Student: The target is a Bacillota organic solvent tolerance-like N-terminal domain-containing protein, or one domain of it: MPGVVIASPFPFPDHEATTNVVVYQEQDTEDQGPISTVLYDGPAIYDEKAKIVYNKDSKQISLSGMLIIHGDVQALEGKTAFQGFVLIGEEKKQIYTVRKPKLLGVIYSTEIDLL

The starting design is a 76-residue minibinder: MSEEERREVARKLKEFLRLLEEFRDVMAGVGGGLSEEERERELRELLRRIMAVLESVANRRARIEFWLLIPKVISQ

Structure prediction before any mutation:
Amino acid sequence: MPGVVIASPFPFPDHEATTNVVVYQEQDTEDQGPISTVLYDGPAIYDEKAKIVYNKDSKQISLSGMLIIHGDVQALEGKTAFQGFVLIGEEKKQIYTVRKPKLLGVIYSTEIDLL
Amino acid sequence: MSEEERREVARKLKEFLRLLEEFRDVMAGVGGGLSEEERERELRELLRRIMAVLESVANRRARIEFWLLIPKVISQ
């Protein structure tokens, strides 16, 4: 897949990745409205488990679920997820956080929390 | 999930975590005395056992939860 690096030899359960998703970022323009850039288009593990977390202001944030993608979606960075979204079927979900855990010294997967 | 299924998942989780911790320890060289070739062989055997436990968990959501623990335990 373009833009995804799979460097870790540790097995990934690809057969569990049964949900097709499009991960994209919107950017505002001065005179054309927002434009979208696709960062990943392919299979993911979609865990539709609602979860409540608290931000640094102690405000309650309700997550609708999480995505797990095999490998490193290189364009999707944790602290730079400006206007990051995921399209699952016809539903648009906003990205809350991104984590990229490492196994055997390299990024193993891209985890995406969804609002 | 039935109480019996919960107990089985819990038992498998205990074994799964034990194997992950052993994998981490072998990878870090805890205990010493292994050549690089011996360490690689032991890590491969541990990996096989880790995956066997994971695949034995019938409930898909539980398997995903087990899988999510791997980087949390090993990358420490």
């Amino acid at each position: 897949m373009p833009g995804v690096v799979i460097a870790s030899p540790f097995p990934f359960p690809d057969h569990e990745a049964t949900t097709n998703v499009v991960v994209y970022q919107e950017q505002d323009t001065e005179d054309q409205g927002p434009i979208s850039t696709v960062l990943y288009d392919g299979p993911a593990i979609y865990d539709e488990k609602a979860k409540i977390v608290y931000n640094k202001d102690s405000k309650q944030i309700s997550l609708s679920g999480m995505l797990i993608i095999h490998g490193d979606v290189q364009a999707l960075e944790g602290k730079t997820a400006f206007q990051g979204f995921v399209l699952i079927g016809e539903e648009k979900k906003q990205i809350y956080t991104v984590r990229k855990p490492k196994l055997l010294g390299v990024i193993y997967s891209t985890e995406i929390d969804l609002l | 999930m039935s109480e019996e299924e919960r107990r089985e998942v819990a038992r498998k989780l205990k074994e799964f975590l034990r194997l992950l911790e052993e994998f981490r320890d072998v990878m870090a060289g805890v205990g010493g005395g292994l050549s690089e070739e011996e360490r690689e062989r032991e890590l491969r055997e541990l990996l096989r056992r880790i995956m066997a436990v994971l695949e034995s968990v019938a409930n898909r959501r539980a398997r995903i939860e087990f899988w999510l623990l791997i980087p949390k335990v090993i990358s420490q």

How does it sit?

Tutor: Mostly on its third helix. There, binder I64, W67, L68, I70, P71 and I74 cover a largely nonpolar target surface including F10, F12, P13, I45, M66, I68, L103 and Y108. From the first two helices, binder F23, L47 and M51 meet the target loop at F10 and P11. Binder R60 and R63 form salt bridges with target E16, and binder R61 with target D47. All structures and binding effects here are computed, and only experiments could confirm them.

Student: Does the binder substitution I74K weaken the interaction?

Tutor: Yes, it is predicted to. I74 rests against target F10 and L103, and with lysine the binder cannot be placed reliably. A charge probably suits this oily patch poorly.

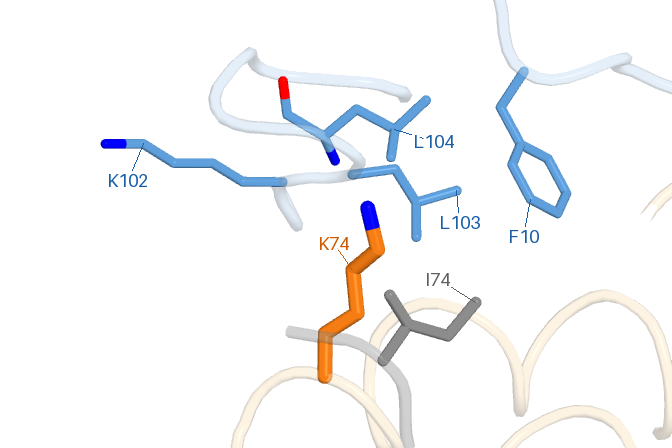
I74K overlaid on the earlier pose near target F10 and L103, with the old side chain gray, the new one orange and target residues blue. Only one of the repeated predictions is pictured each time, with dashes for its possible hydrogen bonds; the text counts only contacts that most of the models share.

Student: I'm deciding whether to order I74V. Does it bind better or worse than the running best?

Tutor: Neither, predicted binding is about the same. Valine loses target F10 but still touches L103, so a smaller nonpolar group seems sufficient. I74 stays.

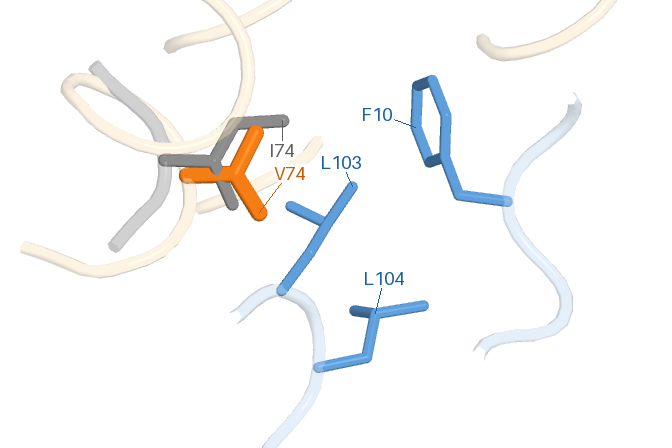
I74V beside target F10, L103 and L104.

Student: Tag F23Y as better, worse or tie.

Tutor: Better, as modelled, and it becomes the running best. Either ring on the first helix lies against target F10, while binder L47 gains contact with target P9. The added hydroxyl shows no hydrogen bond to the target, so the cause is unclear.

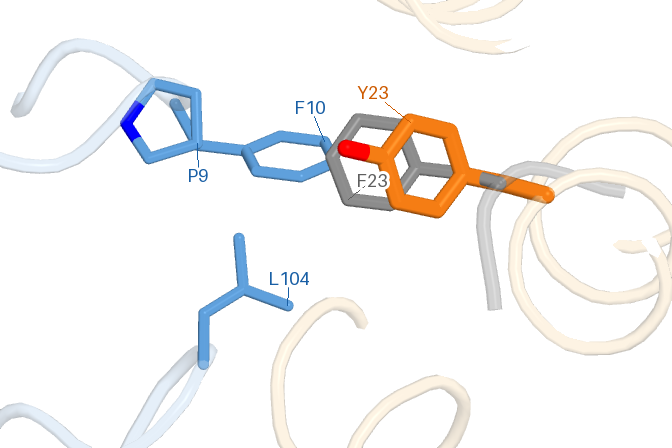
F23Y near target P9, F10 and L104.

Student: Does M51L weaken the interaction?

Tutor: No, the computed interaction is essentially unaffected. Both side chains reach from the second helix to target P11, offering similar nonpolar bulk. M51 stays.

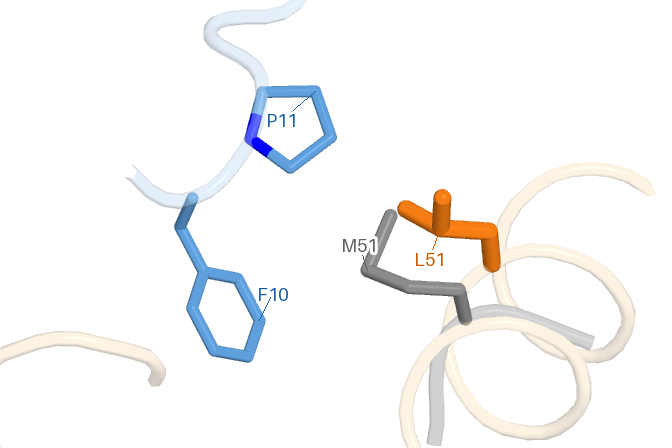
M51L beside target F10 and P11.

Student: Would R61N bind better or worse if I ordered it?

Tutor: Neither, it is expected to bind about as well. Asparagine gives up arginine's salt bridge to target D47 and its contact with K49, suggesting they add little overall. R61 remains.

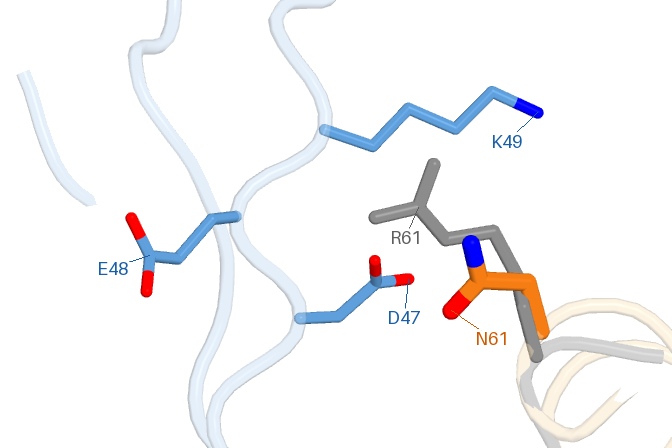
R61N near target D47, E48 and K49.

Student: Which tag does W67L get: better, worse or tie?

Tutor: Better, by a large predicted margin, and it is carried forward. In the running best, tryptophan touches target F12, P13 and Y108. Leucine keeps these and also reaches target I68, so it may fit the hollow better than the broad, rigid ring. Elsewhere, binder E55 gains a hydrogen bond to target H15, while binder R60 loses one to the backbone of target E16.

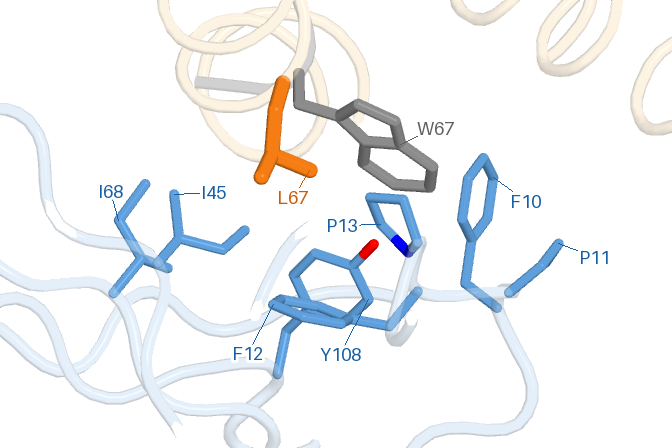
W67L among target F12, P13, I68 and Y108.

Student: Does L54R weaken the interaction?

Tutor: No, the modelled interaction tightens, making this the running best. On the second helix, arginine preserves leucine's contact with target P13 and adds a salt bridge to E16. Its hydrocarbon stem can lie on the proline while its charged tip meets the acid.

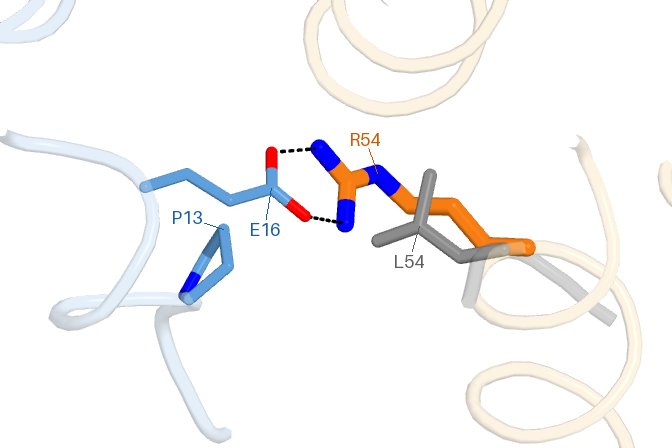
L54R beside target P13 and E16.

Student: I'm considering R60N/R63A. Does it bind better or worse?

Tutor: Worse; predicted binding drops sharply, and both arginines stay. Binder R60 now hydrogen-bonds to the backbone of target Y46, and binder R63 pairs with target E16. Without them no dependable pose emerges, though this step cannot say which matters more.

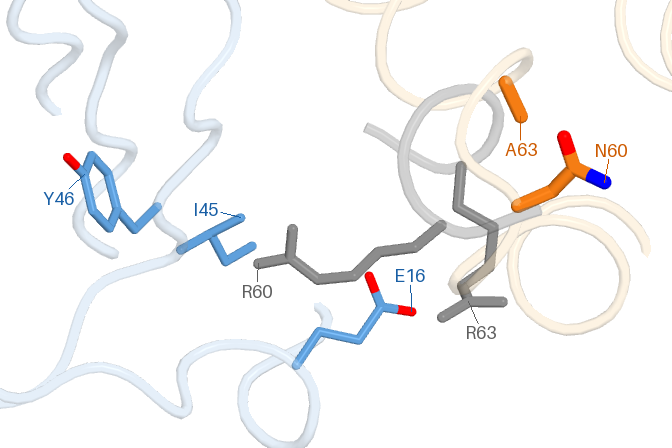
R60N/R63A overlaid on the earlier pose near target E16, I45 and Y46.

Student: Tag R54A as better, worse or tie.

Tutor: Far worse in the prediction, so R54 stays. Alanine reaches neither target P13 nor E16, and binder L67 loses target F12, I68 and Y108. Binder R60 picks up target E16, apparently without compensating. Position 54 may help seat the neighbouring nonpolar contacts.

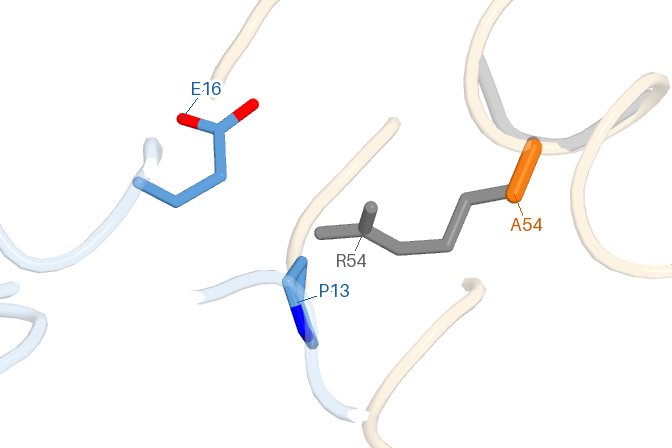
R54A near target P13 and E16.

Student: Does R54Q/R63S weaken the interaction?

Tutor: Yes, the computed interaction is much weaker, and the pair is dropped. Both arginines form salt bridges with target E16, and the variant's placement is uncertain. Neutral polar groups seem a poor replacement, though the two effects cannot be separated.

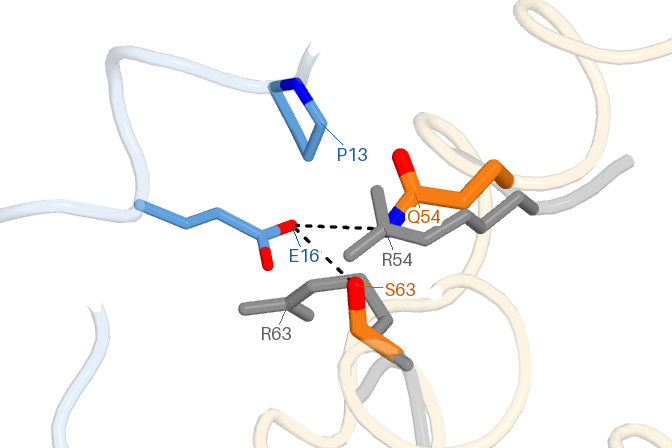
R54Q/R63S near target P13 and E16.

Student: Before I order E65Y, is it better or worse than the running best?

Tutor: Neither, the prediction is about level. Binder E65 sits near the similarly charged target D47. Tyrosine removes that pairing but finds no lasting contact, so the repulsion is probably mild. E65 stays.

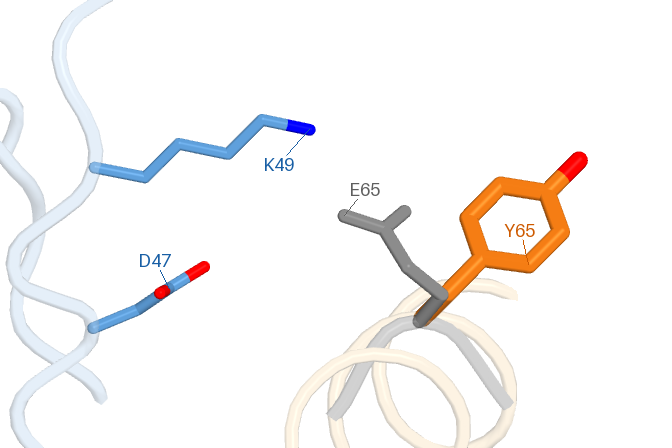
E65Y near target D47 and K49.

Student: Better, worse or tie for Y23S?

Tutor: Worse, as modelled, so Y23 is kept. Serine loses the ring's contact with target F10. Binder I70 and I74 also come away from F10, suggesting that the ring supports a whole cluster around it.

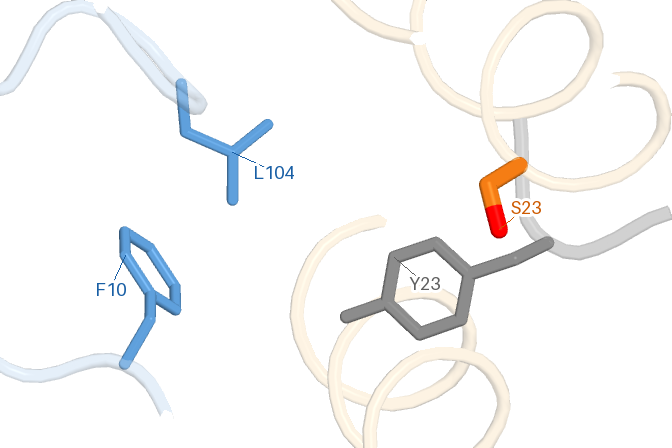
Y23S beside target F10 and L104.

Student: Does L68A/I70V weaken the interaction?

Tutor: Yes, a large loss is predicted, and neither is kept. Binder L68 lies against target M66, I68 and E111, whereas alanine only grazes E111. Valine retains isoleucine's contacts with target F10 and L103, while binder M51 loses target P11. Shortening L68 is the likelier cause, but no variant isolates it.

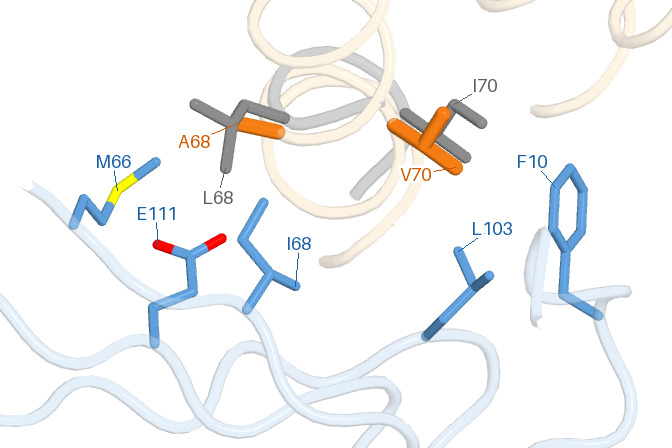
L68A/I70V among target F10, M66, I68, L103 and E111.

Student: Would an order of R24K/R54H give better or worse binding?

Tutor: Worse; expected binding drops, and the running best stands. Neither residue at binder position 24 steadily touches the target. Histidine keeps target P13 but loses the salt bridge to E16, plausibly because it is shorter and mostly uncharged. That fits the other position 54 variants, although R24K could contribute.

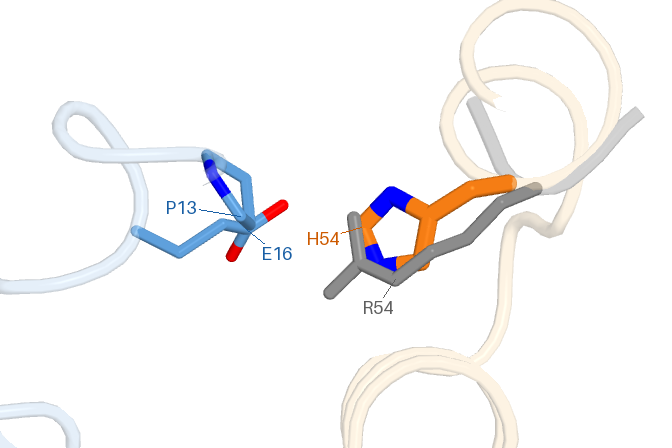
R54H beside target P13 and E16.

Student: Tag A28K/L47E as better, worse or tie.

Tutor: Better, by prediction, and both are carried forward. Binder position 28 has no lasting target contact before or after. Glutamate touches target F10 and P11 as leucine does, presumably through its carbon stem. Binder I50 gains target F10, while binder I70 loses target L103. These contacts don't explain the gain, and neither substitution can take sole credit.

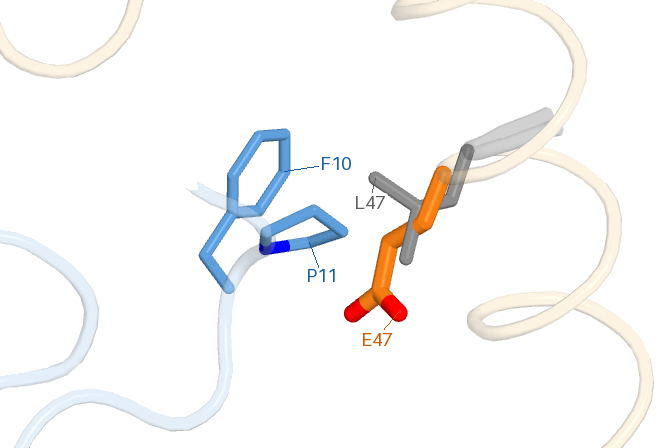
L47E beside target F10 and P11.

Student: Does R61E weaken the interaction?

Tutor: No, predicted binding is essentially unchanged, and R61 stays. Arginine pairs with target D47 but sits near the positive K49; glutamate instead puts a negative charge near D47. As with R61N, charge here seems to matter little.

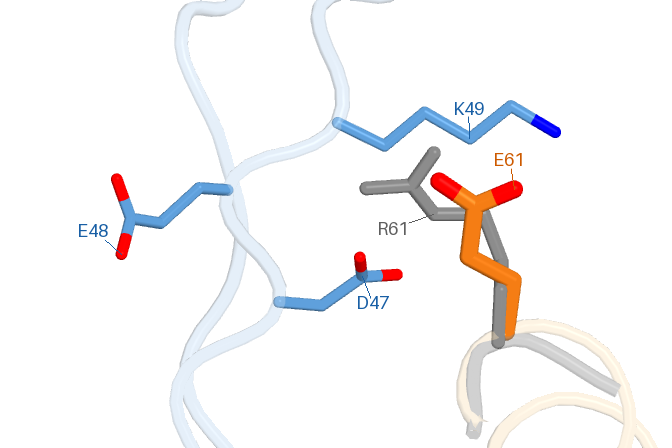
R61E near target D47, E48 and K49.

Student: Which design is best overall?

Tutor: The one carrying F23Y/A28K/L47E/L54R/W67L: MSEEERREVARKLKEFLRLLEEYRDVMKGVGGGLSEEERERELRELERRIMAVRESVANRRARIEFLLLIPKVISQ

It is predicted to bind far better than the start, with a confidently modelled interface.

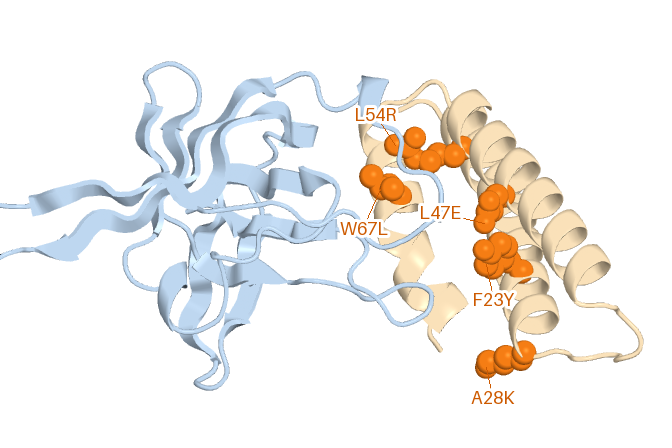
The final complex, with the target pale blue, the binder pale orange and side chains that differ from the start as orange spheres.

Student: What does this target want from a binder?

Tutor: The predictions favor a well-fitted nonpolar centre with positive charge beside it. At binder position 67 they prefer leucine to tryptophan against target F12, P13, I68 and Y108, with binder L68 alongside covering target M66. Around target F10, they favor an aromatic ring at binder 23, tyrosine over phenylalanine, and isoleucine or valine at 74.

Near target E16 they favor arginine at binder 54, which supplies both packing and a salt bridge, with binder R60 and R63 retained as a pair. Binder K28 and E47 are favored together, for unclear reasons, while positions 51, 61 and 65 tolerate the substitutions tried.

The predictions argue against lysine at binder 74, small side chains at 23 or 54, trimming 68 and 70 together, and stripping away the arginines that face target E16.